# Mutations in a minibinder against N-alpha-acetyltransferase 20

The binder covered a mostly helical surface of N-alpha-acetyltransferase 20 from the melanogaster group, where aromatic and aliphatic side chains lay among charged ones. The starting design was a helical minibinder of 77 residues. All structures and binding effects described here were computed rather than measured.

Target sequence: MTSFREMRFDDLFKINSLVFDALTEVYSLTFFVKHFLEFPGLSQIAIAPGPDGRPMGYIFGQYQVKRNQDPYGHVAALTVSPEYRRLGLATALMDFFFMVSDLKGASYVNLFMRISNRAAYQLYTSLGYAHRQTFLDYYPDEPKPESAYELRKYVPRPMEVQ

Starting binder: SVLSEEELIEMAKLLNPIIAEMLVTFVKNGTPELVEIVRQLLKEVVKEYEEEGDKERADYLRNALEYLIELFKYYKN

Each variant was made from, and compared with, the best design at that point, called the parent.

## I19V+L34Q

For the binder carrying I19V+L34Q, predicted association was strongly favored over the starting design. In helix 2, Ile19 had made no consistent contact, whereas Val19 rested against target Leu37 and Pro40. In helix 3, Gln34 met target Phe13 as leucine had. The binder shifted, bringing its Asn16 and Ile18 onto target Pro40. The smaller valine may have allowed this seating, although neither mutation was tested alone. This variant became the parent.

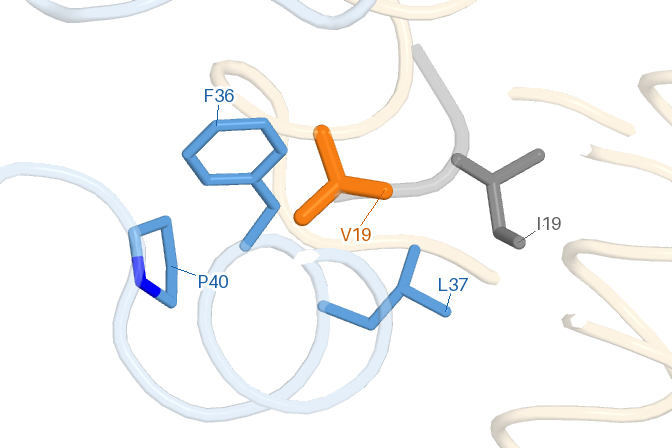
I19V near target Phe36, Leu37 and Pro40 (blue), with the old side chain gray, the new one orange and the old binder overlaid on the new pose. Only one of the repeated predictions is pictured each time, with dashes for its possible hydrogen bonds; only those that persist from model to model count as bonds in the text.

## E48F+Y60N

E48F+Y60N seemed not to matter for predicted binding and was not kept. Phe48 in helix 3 gave up the glutamate's salt bridge to target Lys34, and Asn60 in helix 4 lost the tyrosine's glancing contact with target Leu37. Neither interaction appeared essential.

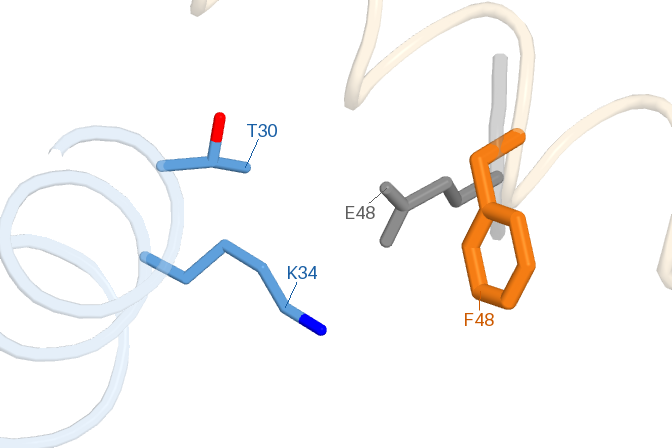
E48F with target Thr30 and Lys34.

## M22N

Next to the parent, the M22N variant was predicted to bind better. Met22 in helix 2 had lain against target Phe9 and Phe36. Asn22 touched target Arg8 and Phe9 and hydrogen-bonded to the backbone of Met7 and Phe9. A short amide can pair with exposed backbone groups, which plausibly explained the gain. M22N was carried forward.

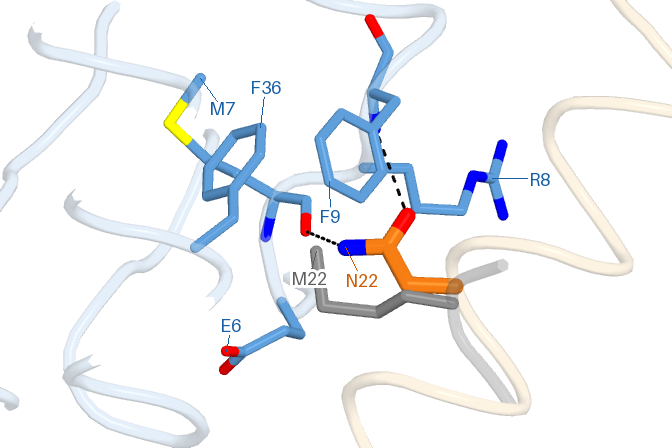
M22N with target Met7, Arg8, Phe9 and Phe36.

## I18K+R57T

With I18K+R57T, modeled association was disfavored relative to the parent. Lys18 replaced the isoleucine's packing against target Glu6 with a salt bridge, while position 57 in helix 4 still only grazed target Glu38. Binder Asn22 lost its hydrogen bond to target Met7. The cost could not be assigned to either mutation, and both were dropped.

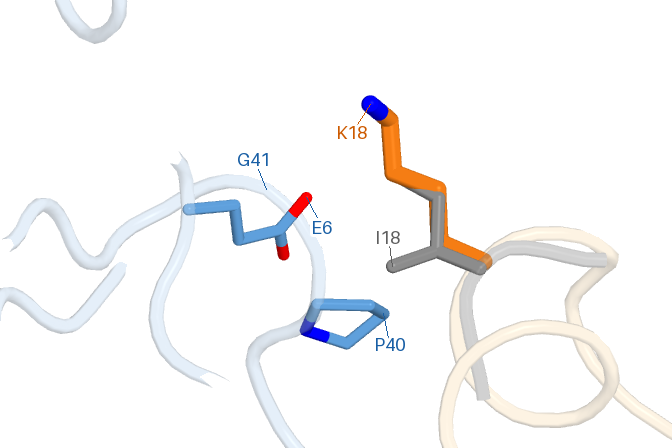
I18K with target Glu6, Pro40 and Gly41.

## V38L

V38L seemed to hurt predicted binding and was discarded. Val38 in helix 3 had contacted target Phe9 and Phe13, whereas leucine exchanged Phe13 for Val33. Although nearby binder residues gained contacts, the compact valine probably fitted the aromatic pair better.

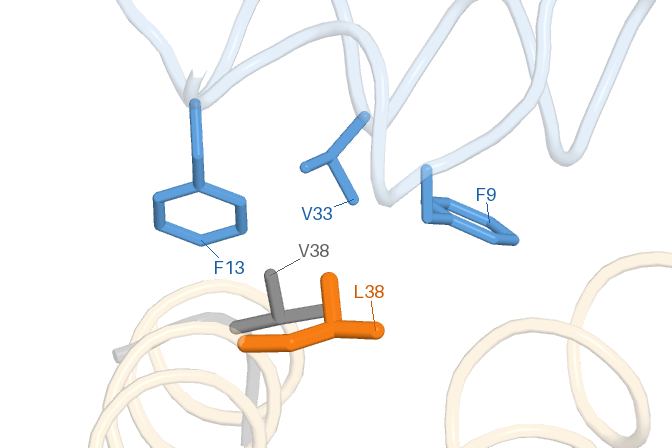
V38L with target Phe9, Phe13 and Val33.

## V19M+Q34M

The V19M+Q34M variant was expected to bind worse than the parent, which was retained. Met19 kept target Leu37 but lost Pro40, while Met34 preserved the contact with target Phe13. This suggested a poor fit for a long side chain at position 19, although that mutation was not isolated.

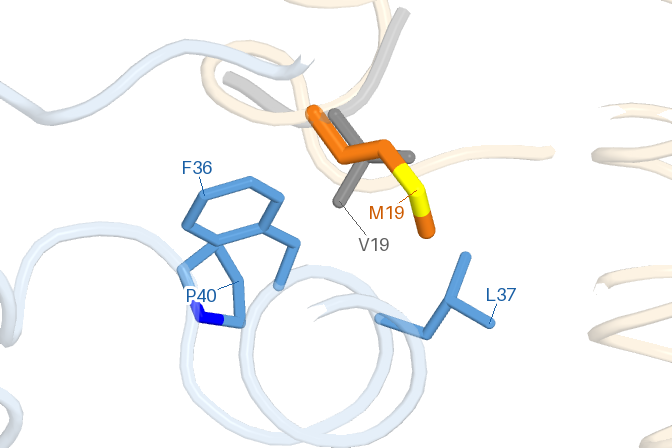
V19M with target Phe36, Leu37 and Pro40.

## R57K+L61A

For the binder carrying R57K+L61A, computed association was favored over the parent. In helix 4, Lys57 formed a salt bridge with target Glu38, which arginine had scarcely reached, and Ala61 largely withdrew from target Leu37. Binder Leu41 and Leu42 gained contact with target Val33. The charge pair, the reduced bulk or both may have helped, and the two mutations entered the parent.

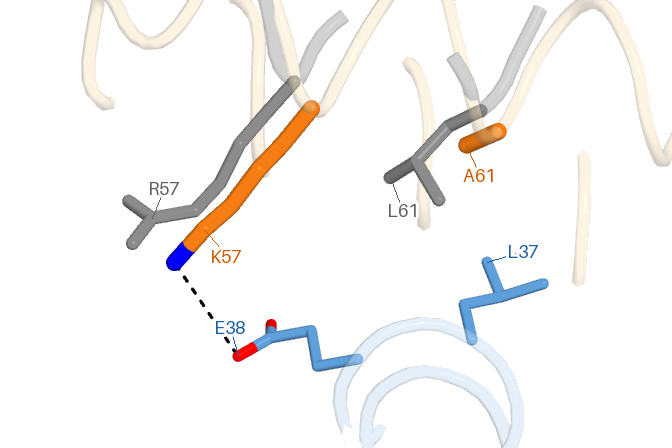
R57K+L61A with target Leu37 and Glu38.

## F26V+E44Q

F26V+E44Q made no apparent difference to predicted binding and was not adopted. Val26 in helix 2 kept target Phe9 and Asp10 but lost Phe13, and Gln44 in helix 3 touched target Thr30 as glutamate had. Binder Asn22 again lost its bond to target Met7, suggesting that this bond alone was not decisive.

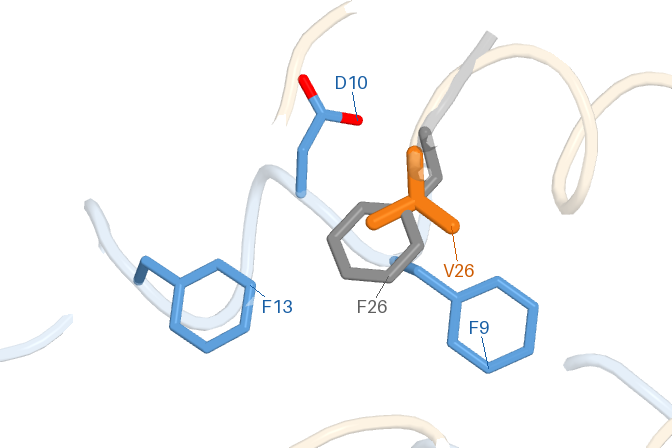
F26V with target Phe9, Asp10 and Phe13.

## I9E

Next to the parent, the I9E variant was predicted to bind equally well. Binder position 9, in helix 1, made no lasting target contact with either side chain, which probably explained its tolerance of a charge. The parent kept isoleucine.

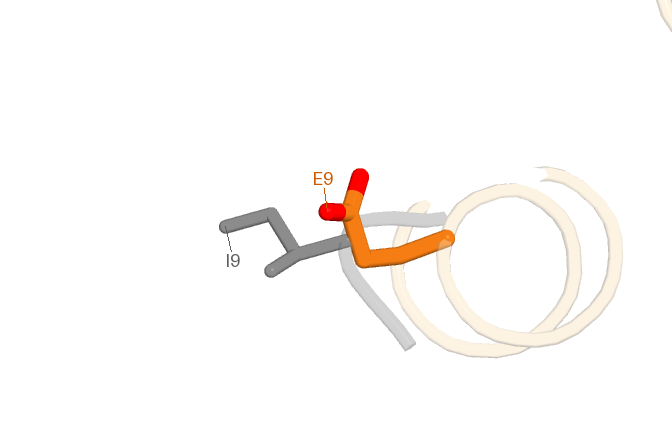
I9E, with no target residue close enough to be drawn.

## Q34R+L42F

With Q34R+L42F, modeled association was on par with the parent. In helix 3, Arg34 kept target Phe13 and added a salt bridge to Asp10, while Phe42 added target Phe9 to the leucine's contacts with Val33 and Leu37. Contacts lost by binder Thr25 and Glu44 may have offset these gains. Neither mutation was kept.

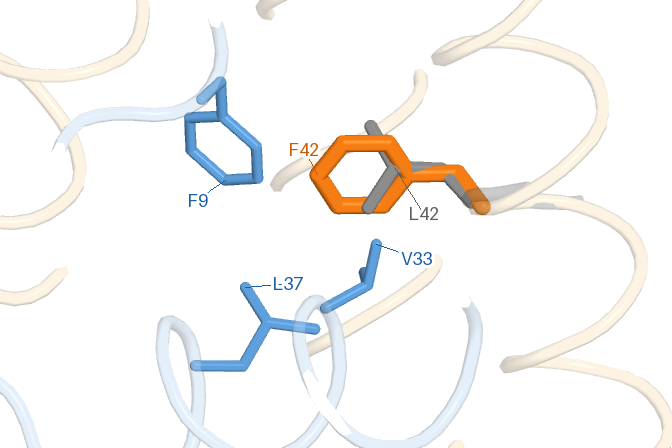
L42F with target Phe9, Val33 and Leu37.

## E48I

E48I seemed neutral for predicted binding and was set aside. Ile48 still touched target Thr30 but lacked the glutamate's hydrogen bond to it and salt bridge to Lys34. Such polar pairs compete with water and may have contributed little here.

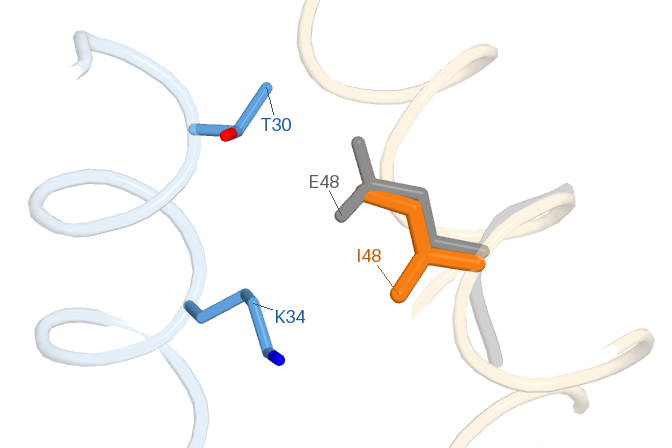
E48I with target Thr30 and Lys34.

## Q34T+Y49W

The Q34T+Y49W variant was expected to bind about as well as the parent, which stayed in place. Thr34 maintained contact with target Phe13. In helix 3, Trp49 lost the tyrosine's hydrogen bond to target Glu38 but reached Leu37 as well as Lys34 and Glu38, possibly an even trade.

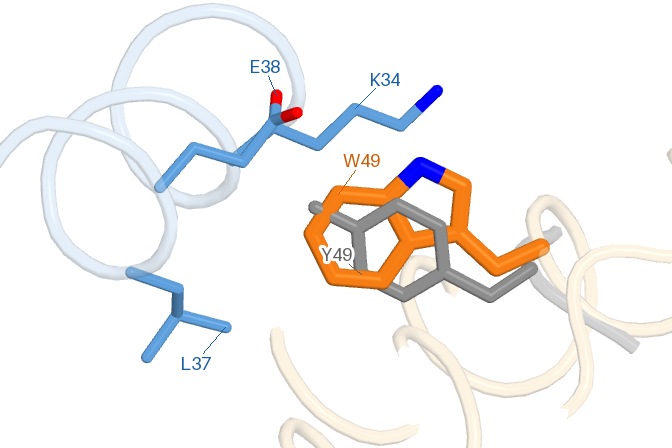
Y49W with target Lys34, Leu37 and Glu38.

## N22W

For the binder carrying N22W, predicted association was disfavored relative to the parent. Trp22 spread across target Glu6 through Phe9, Phe36 and Pro40, but lost both backbone hydrogen bonds. Binder Ile18, Thr25 and Val38 each lost a contact. As with methionine, nonpolar bulk appeared less suitable than the small amide, and Asn22 stayed.

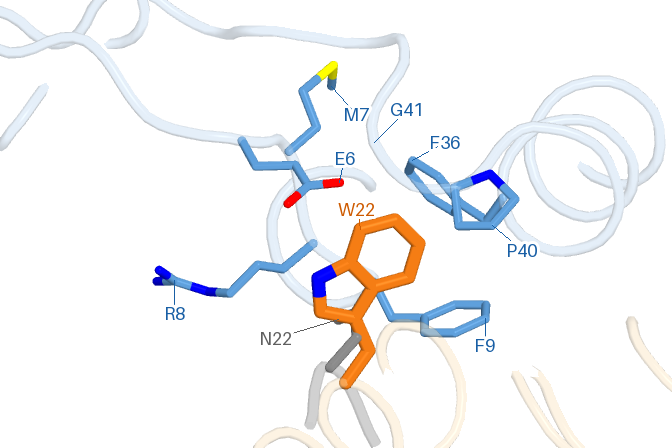
N22W with target Glu6, Met7, Arg8, Phe9, Phe36 and Pro40.

## L41F+A64L

L41F+A64L seemed to hurt predicted binding severely and was discarded. Phe41 in helix 3 kept target Leu29 but traded Val33 for Thr30. Leu64 in helix 4 pressed against target Leu37, which alanine had only brushed, and binder Val19 lost its contact with that residue. Either enlargement could have crowded the interface.

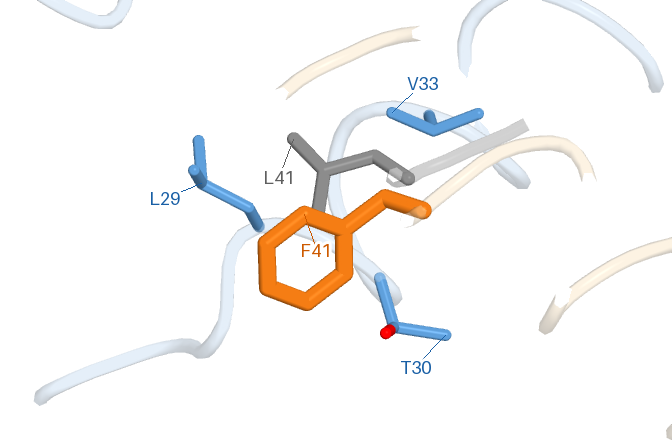
L41F with target Leu29, Thr30 and Val33.

## F26L+L41Q

Next to the parent, the F26L+L41Q variant was computed to bind equally well. Leu26 lost target Phe13. Gln41 kept target Leu29 and lost Val33, but hydrogen-bonded to the backbone and side chain of Thr30, which may have compensated. The pair was not carried forward.

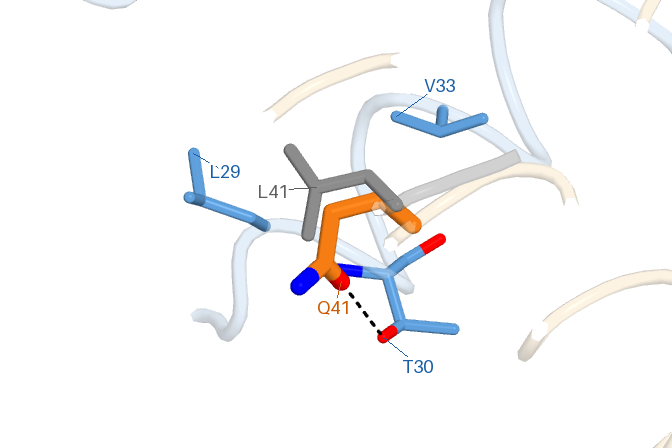
L41Q with target Leu29, Thr30 and Val33.

## E48P

With E48P, predicted association was on par with the parent. Pro48 lost the glutamate's contacts with target Thr30 and Lys34, and binder Glu52 lost its salt bridge to the same lysine. Even a residue that tends to disrupt helices was tolerated, again suggesting that these contacts were dispensable. The parent kept Glu48.

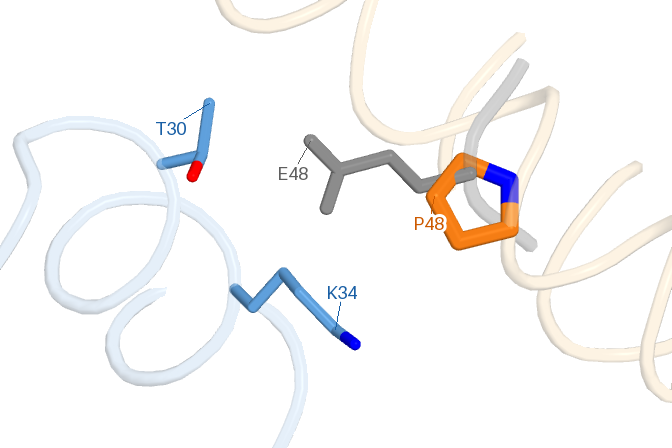
E48P with target Thr30 and Lys34.

## L42K+V45S

L42K+V45S seemed to hurt predicted binding greatly and was not kept. In the parent's helix 3, Leu42 had covered target Val33 and Leu37, and Val45 had met target Thr30, Val33 and Lys34. The variant could not be placed reliably on the target, so its contacts were unknown. Burying a charge, removing nonpolar packing or both probably caused the loss.

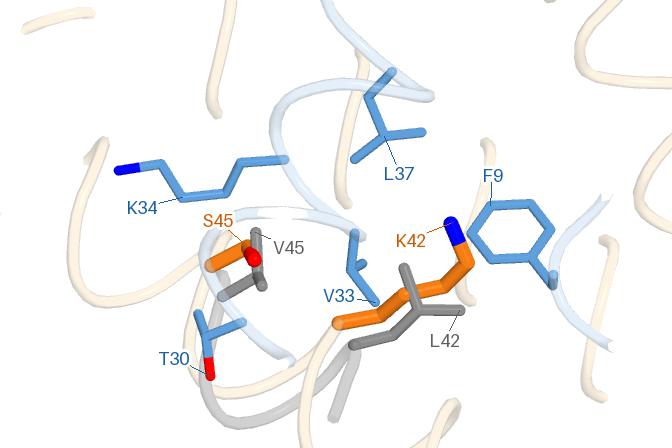
L42K+V45S with target Phe9, Thr30, Val33, Lys34 and Leu37.

## The resulting design

The best design carried I19V+M22N+L34Q+R57K+L61A. It was predicted to bind far better than the starting design, and its interface was modeled with confidence.

Final binder: SVLSEEELIEMAKLLNPIVAENLVTFVKNGTPEQVEIVRQLLKEVVKEYEEEGDKEKADYARNALEYLIELFKYYKN

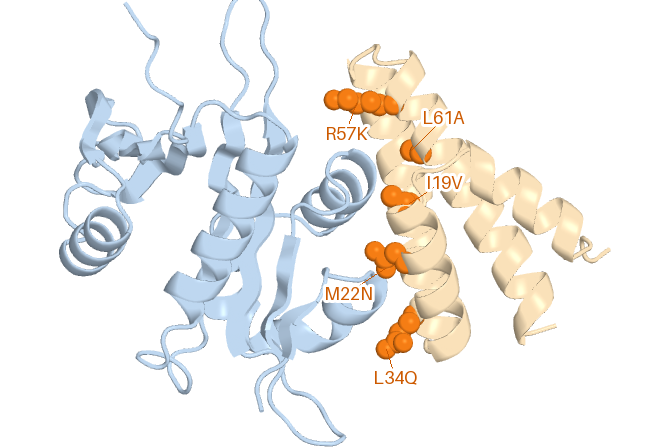
The final complex, with the target pale blue, the binder pale orange and the side chains that differ from the start as orange spheres.

## What the predictions favored

The predictions favored a nonpolar binder face over target Phe9, Phe13, Val33, Leu37 and Pro40, with compact valines at binder positions 19, 38 and 45 and leucine or phenylalanine at 42. Beside this face, they favored asparagine at 22 to pair with the target backbone, and lysine at 57 opposite target Glu38 together with alanine at 61. Of these preferences, only those at 22 and 38 rested on single mutations.

Binder positions 9, 26, 34, 48 and 49 tolerated substitution, and extra contacts or salt bridges did not reliably improve predicted binding. The changes to avoid were larger side chains at 22 or 38 and, on the evidence of paired mutations, lysine at 18, methionine at 19, added bulk at 41 and 64, and charged or polar residues at 42 and 45.